Designing a nanobody against a helical site on a phage protein

How does a binder cover a small hydrophobic patch while also satisfying the charges and amides around it? This phage protein poses that problem: its helices display leucine and isoleucine side chains among acidic, basic and neutral polar groups.

Target sequence: MTDYKQRFIEEYKQLKDRVQKLQRTLDRHHAGTLGFTPDCPIELLSKQLLTMIDYKNILEERAEIEHIELAH

Starting nanobody: QVQLQESGGGLVQAGGSLRLSCAASGRITRIYQDGWYRQAPGKERELVATISRKGIPDYADSVRGRFTIARDNAKNTVYLQMNSLNPEDTAVYYCNAYLRDADLEFPEQYWGQGTQVTVSS

Modelled complex:
Amino acid sequence: MTDYKQRFIEEYKQLKDRVQKLQRTLDRHHAGTLGFTPDCPIELLSKQLLTMIDYKNILEERAEIEHIELAH
Amino acid sequence: QVQLQESGGGLVQAGGSLRLSCAASGRITRIYQDGWYRQAPGKERELVATISRKGIPDYADSVRGRFTIARDNAKNTVYLQMNSLNPEDTAVYYCNAYLRDADLEFPEQYWGQGTQVTVSS
């Protein structure tokens, strides 16, 4: 496996983890169970989450084209 | 407008199986992610499974190996096959989607109304 493909897989794994964490933060906010008040407006964090999901989708498409097997 | 409608919930014996469906209506121009969440009484809503635009699934540890998420793009329907059910799977199950409505400029998150799954001993 080439160095760039290893860095690609690491980026994808980190992005997937961050998507899950931001999604959980937003879910807890909407449920009223978040233990702190975010400094950013919730609408901005929601836009960030959607952007990250779209980026993750692009990485999955690139992985197929560039023959990178994503860890699953 | 895009709406999500769950179906397939009900009462089932422990060890049994159910298949949930989530039909999306409206003029959808792009799907970003579909998912299933559940909420048991007195607990937080928790993620069960997601499926990416390309069809890559991801599962919560508590259901991995027992549940399978799948999407039928022709029907705009997402399925959750639940096998080896136990009483701890009892919850209201909600479908969720990030997608773009043709009538809106930006993609949004959508939720269904929920379907009850009850697993008895």

Every structure and binding effect described here is computed rather than measured. Residues are numbered sequentially along each chain, not by an antibody scheme.

At the start, the binder's Tyr32, Gln33, Tyr98 and Pro107 cover the target's Leu49, Leu50 and Ile53, while its CDR2 loop faces an acidic stretch from target Asp54 to Glu64. Each mutant is made from and compared with the parent sequence, the best design so far, and its swaps carry forward only if it improves on that parent.

1. What does Y32G do in CDR1? Computed binding goes down sharply. Binder Tyr32 rests against target Leu50 and Asp54, with its backbone hydrogen-bonded to Asn57, whereas the mutant cannot be placed reliably. Glycine probably sacrifices the packing and loosens the loop.

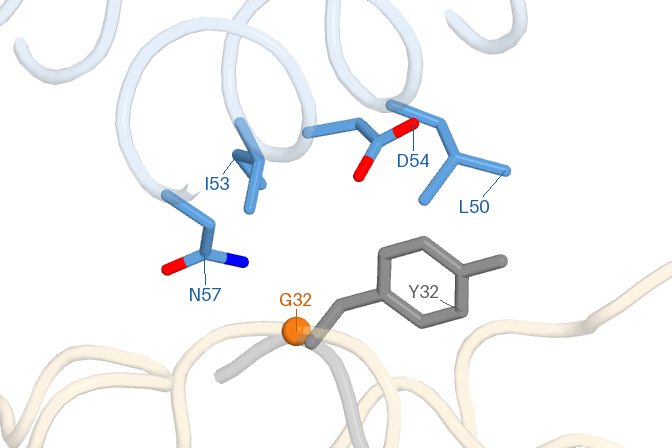
Y32G overlaid on the parent pose, with the old side chain gray, the new residue orange, and target Leu50, Ile53, Asp54 and Asn57 blue. In every panel, a dashed line is a polar contact in that particular model; the text counts only contacts that most of the models share.

2. How does the CDR2 mutant R53S/K54G fare? The predicted effect is strongly negative. Binder Arg53 forms a salt bridge with target Asp54 and contacts Asn57, while binder Lys54 lies along target Glu60 and Glu61 and pairs with Glu64. No dependable complex emerges without them. Lost charge pairing is a plausible cause, but the swaps cannot be separated here.

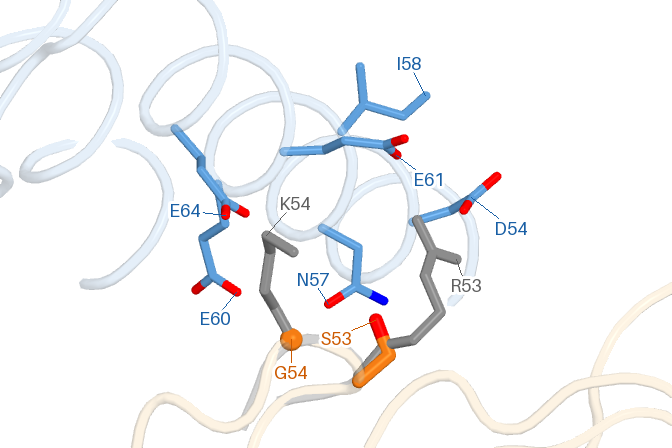
R53S/K54G overlaid on the parent pose, near target Asp54, Asn57, Glu60 and Glu64.

3. What follows from Y32R/P57E? Computed binding is about level, so the parent sequence stays. Binder Arg32 keeps the tyrosine's contacts, suggesting that its long chain can stand in for the ring, and adds a salt bridge to target Asp54. However, binder Arg53 loses its own bridge to Asp54 and its backbone hydrogen bond to target Asn57. At target Gln23, a hydrogen bond from binder Gln109 appears and packing by Tyr98 disappears. Binder Glu57 finds no lasting partner.

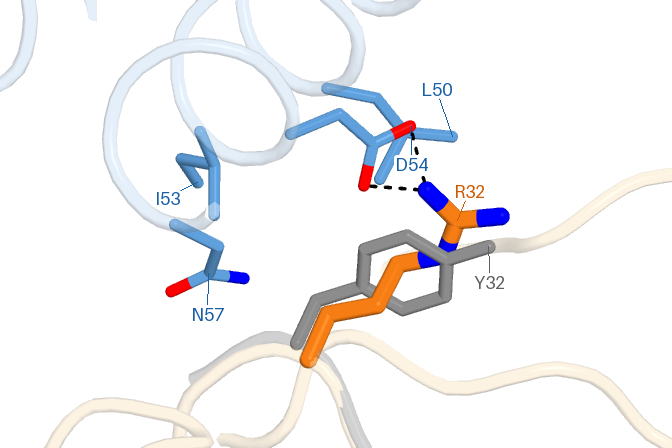
Y32R beside target Leu50, Ile53, Asp54 and Asn57.

4. What happens with S52L in CDR2? Computed binding drops steeply. Binder Ser52 hydrogen-bonds to target Glu60, and with leucine the model finds no convincing arrangement. A bulky hydrocarbon cannot donate that bond and may crowd the carboxylate.

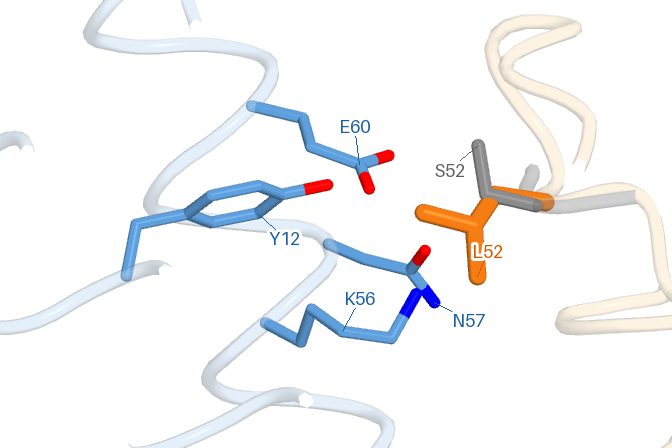
S52L overlaid on the parent pose, near target Lys56, Asn57 and Glu60.

5. What does P57E do alone? Its predicted effect is negative. Binder Pro57 only grazes target His72, and glutamate holds no contact, yet binder Arg53 loses its backbone hydrogen bond to target Asn57. Proline may therefore help shape CDR2. In mutant 3, Y32R apparently offsets this cost.

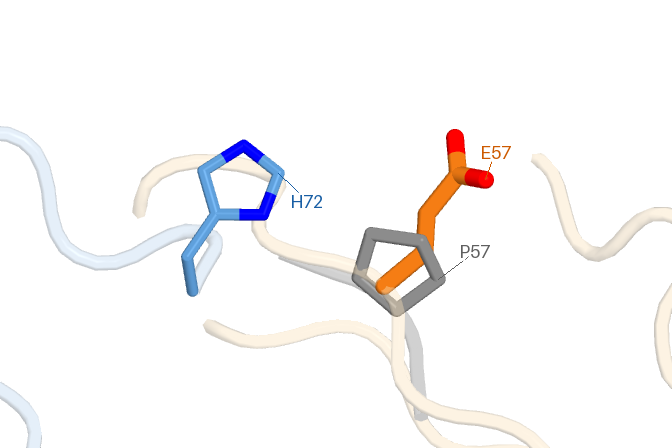
P57E with target His72.

6. Where does R53S/P57A leave the design? Computed binding goes far down. The swaps remove the arginine that pairs with target Asp54 and the proline near target His72, leaving the binder's position uncertain. Lost charge and a more flexible loop could both contribute.

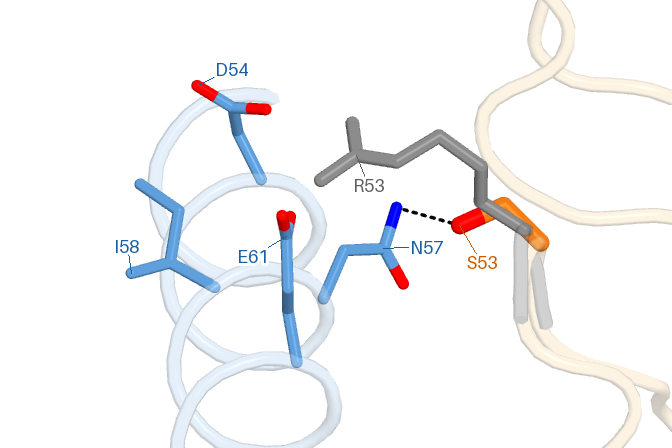
R53S near target Asp54, Asn57, Ile58 and Glu61.

7. How does R53S/L104G compare with the parent sequence? The predicted effect is negative. Binder Ser53 hydrogen-bonds to target Asn57 but cannot replace the salt bridge to Asp54. Binder Tyr32, Gln33 and Lys54 also lose their packing against target Leu50, Ile53 and Glu61, respectively. Position 104 in CDR3 has no persistent target contact before or after, though an indirect effect is possible.

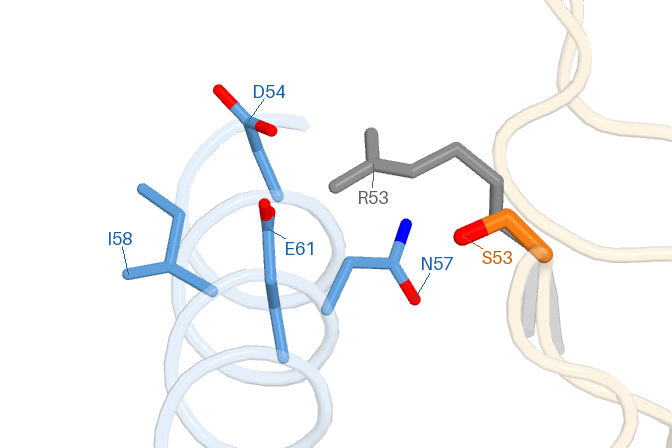
R53S facing target Asp54, Asn57, Ile58 and Glu61.

8. What comes of R53G/Y98L? Computed binding falls heavily, and no trustworthy pose remains. Besides removing the Arg53 side chain, this mutant loses the CDR3 tyrosine that spans target Leu49, Leu50 and Ile53 and hydrogen-bonds to Gln23. Leucine may cover that patch less fully, but either swap could drive the loss.

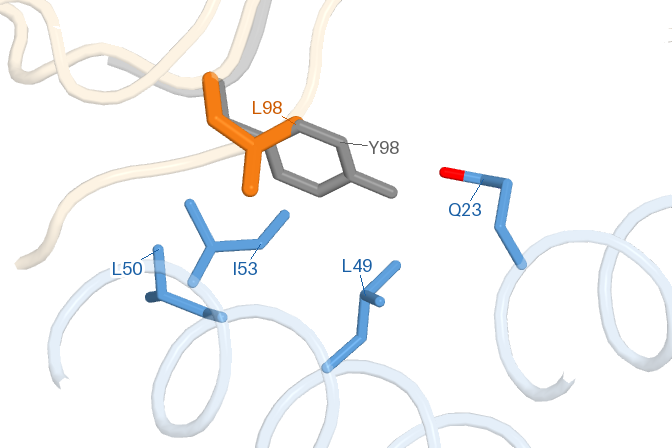
Y98L beside target Gln23, Leu49, Leu50 and Ile53.

9. What is the result of S52T? The predicted effect is strongly negative. Threonine retains a hydroxyl like the one binder Ser52 offers target Glu60, yet the mutant has no well-defined placement. Its extra methyl group may be hard to accommodate in this version of the loop.

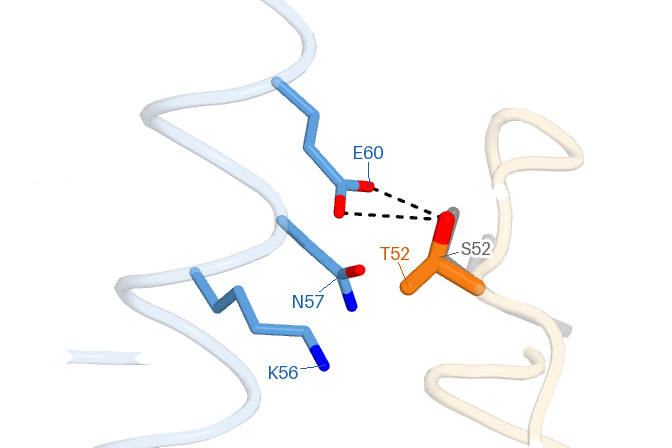
S52T near target Lys56, Asn57 and Glu60.

10. How does T29S/I56V fare? Computed binding goes up, and this mutant becomes the parent sequence. In CDR2, the smaller Val56 still leans on target Glu60, while CDR1 position 29 has no regular target contact in either form. Binder Lys54 loses packing against target Glu61 and Glu64, and binder Tyr98 loses its hydrogen bond to target Gln23. These contacts do not explain the gain, and neither swap can be credited alone.

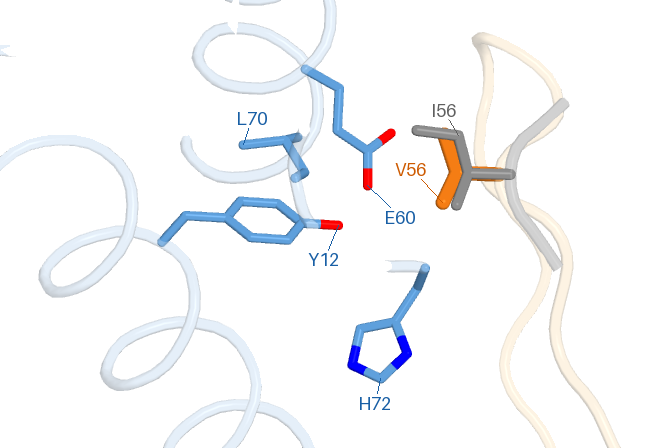
I56V among target Tyr12, Glu60, Leu70 and His72.

11. What does R53T/P107Q do? It brings a large fall in computed binding. Binder Thr53 still touches target Asn57 but lacks arginine's salt bridge and backbone hydrogen bond. In CDR3, Pro107 sits against target Leu50, which the polar Gln107 merely brushes. Both charge pairing and hydrophobic cover seem to suffer.

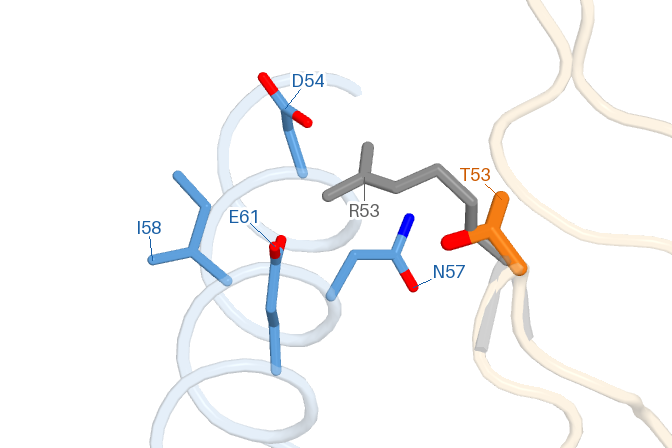
R53T near target Asp54, Asn57, Ile58 and Glu61.

12. What happens with K54N? The predicted effect is positive, and the swap joins the parent sequence. Binder Lys54's salt bridge to target Glu64 is lost, but Asn54 hydrogen-bonds to the backbone of target Asn57 and to Glu60, against which it also packs. A short amide making close, directional bonds may be worth more here than a flexible lysine's ion pair.

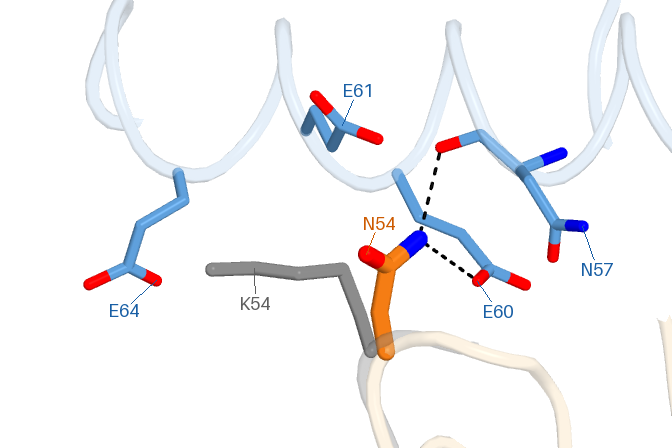
K54N beside target Asn57, Glu60, Glu61 and Glu64.

13. What follows from Y98F/E108G in CDR3? Computed binding rises, and both swaps carry forward. Binder Phe98 covers target Leu49, Leu50 and Ile53 as tyrosine does, and the hydroxyl, no longer bonded to target Gln23, looks dispensable. Binder position 108 holds no stable contact either way. Target Gln23 gains packing from binder Tyr37 and a hydrogen bond from binder Gln109, while binder Tyr37, Arg53 and Asp58 lose hydrogen bonds to target Asp27, Asn57 and Gln20, respectively. The interface seems to resettle, and either swap could be responsible.

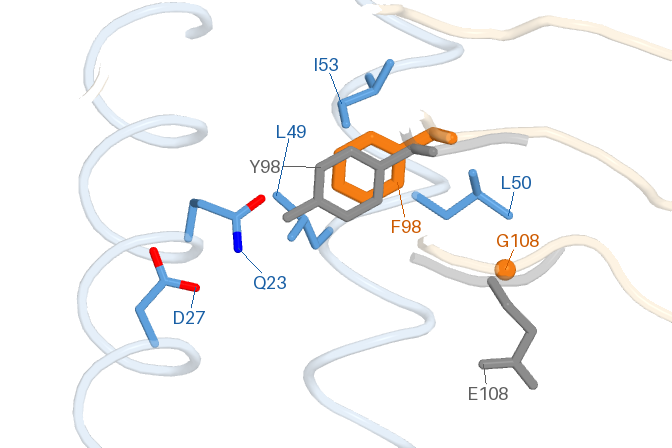
Y98F/E108G with target Gln23, Asp27, Leu49, Leu50 and Ile53.

14. How does S52T/V56L compare with this parent sequence? Computed binding goes down. Binder Thr52 keeps the hydrogen bond to target Glu60, both new side chains pack against that glutamate, and binder Gln33 gains a hydrogen bond to target Lys56. The contacts leave the decline unexplained, although it agrees in direction with S52T alone.

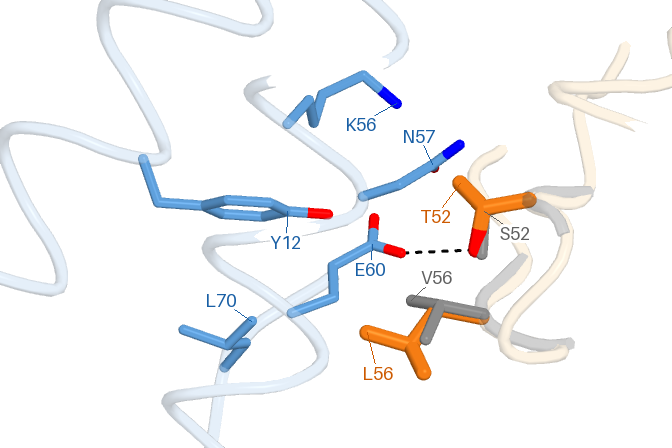
S52T/V56L near target Tyr12, Lys56, Asn57 and Glu60.

15. What comes of Q33E/S52Y? The predicted effect is severely negative, with no reliable bound structure. In the parent sequence, binder Gln33 lies against target Ile53 and binder Ser52 bonds to target Glu60. A charge beside the hydrophobic patch and a large ring in serine's place are both plausible liabilities.

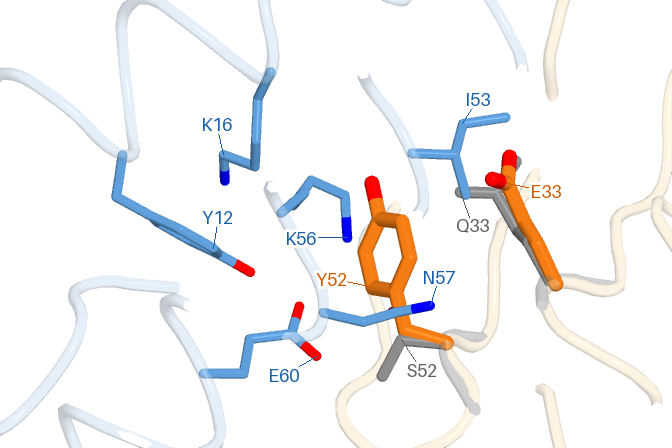
Q33E/S52Y overlaid on the parent pose, near target Ile53, Lys56, Asn57 and Glu60.

16. Where does S52V/F98N lead? Computed binding goes down sharply, and the binder's placement becomes doubtful. Valine lacks serine's hydroxyl for target Glu60, while asparagine replaces the ring over target Leu49, Leu50 and Ile53 with a small polar group. Either mismatch might be enough.

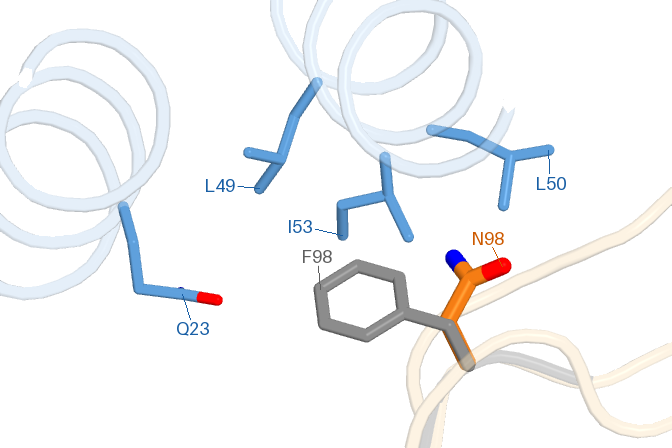
F98N overlaid on the parent pose, near target Gln23, Leu49, Leu50 and Ile53.

17. What does Y32V/V56Y do? The predicted effect is negative. Binder Val32 keeps its contacts with target Leu50 and Asn57 but trades Asp54 for Ile53. Binder Tyr56 stays on target Glu60, reaches Leu70 and His72, and hydrogen-bonds to Glu64. Elsewhere, binder Gln109 loses its bond to target Gln23. The losses may outweigh the added contacts, though neither swap is tested alone.

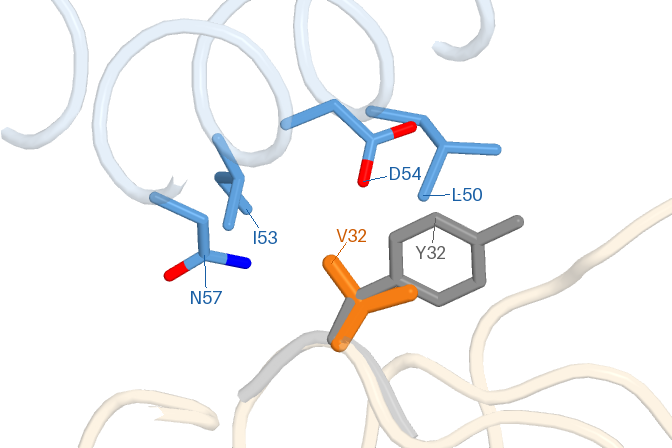
Y32V beside target Leu50, Ile53, Asp54 and Asn57.

The best design overall is mutant 13, which carries T29S/K54N/I56V/Y98F/E108G. Its computed binding is far better than the starting nanobody's, and its interface is modelled with confidence.

Final sequence: QVQLQESGGGLVQAGGSLRLSCAASGRISRIYQDGWYRQAPGKERELVATISRNGVPDYADSVRGRFTIARDNAKNTVYLQMNSLNPEDTAVYYCNAFLRDADLEFPGQYWGQGTQVTVSS

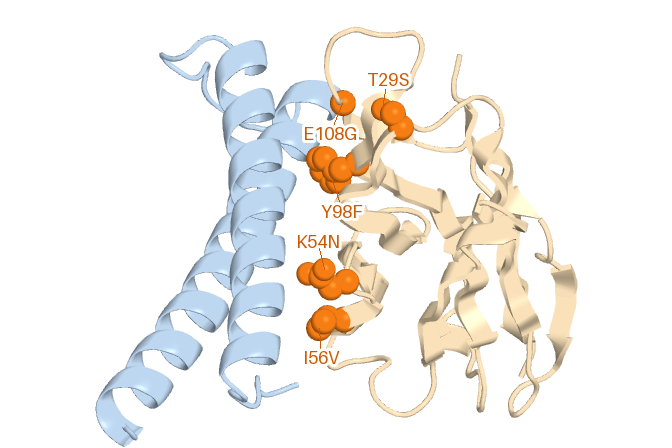
The final complex, with the target pale blue, the binder pale orange and the side chains that differ from the start as orange spheres.

Against this target, the predictions favor hydrophobic cover bordered by short hydrogen-bonding side chains. Binder Phe98, Pro107, Tyr32 and Gln33 cover target Leu49, Leu50 and Ile53. An aromatic ring appears to suit binder position 98, and a large side chain, tyrosine or possibly arginine, suits position 32. Around target Asn57 and Glu60, the favored CDR2 residues are compact: serine at 52, asparagine at 54 and valine at 56, followed by Pro57. Further out, binder Glu44 and Asp58 pair with target Arg28 and Lys16, binder Tyr37 and Gln109 meet target Gln23, and binder Leu47 rests on target Gln20.

In the binder, the predictions argue against enlarging Ser52 or placing glycine at 32 or glutamate at 57. With less certainty, because those swaps come in pairs, they disfavor glutamate at 33, asparagine at 98 and glutamine at 107. They also favor keeping Arg53, since every mutant lacking it loses computed binding, although it is never swapped alone and is not among the final design's steady contacts.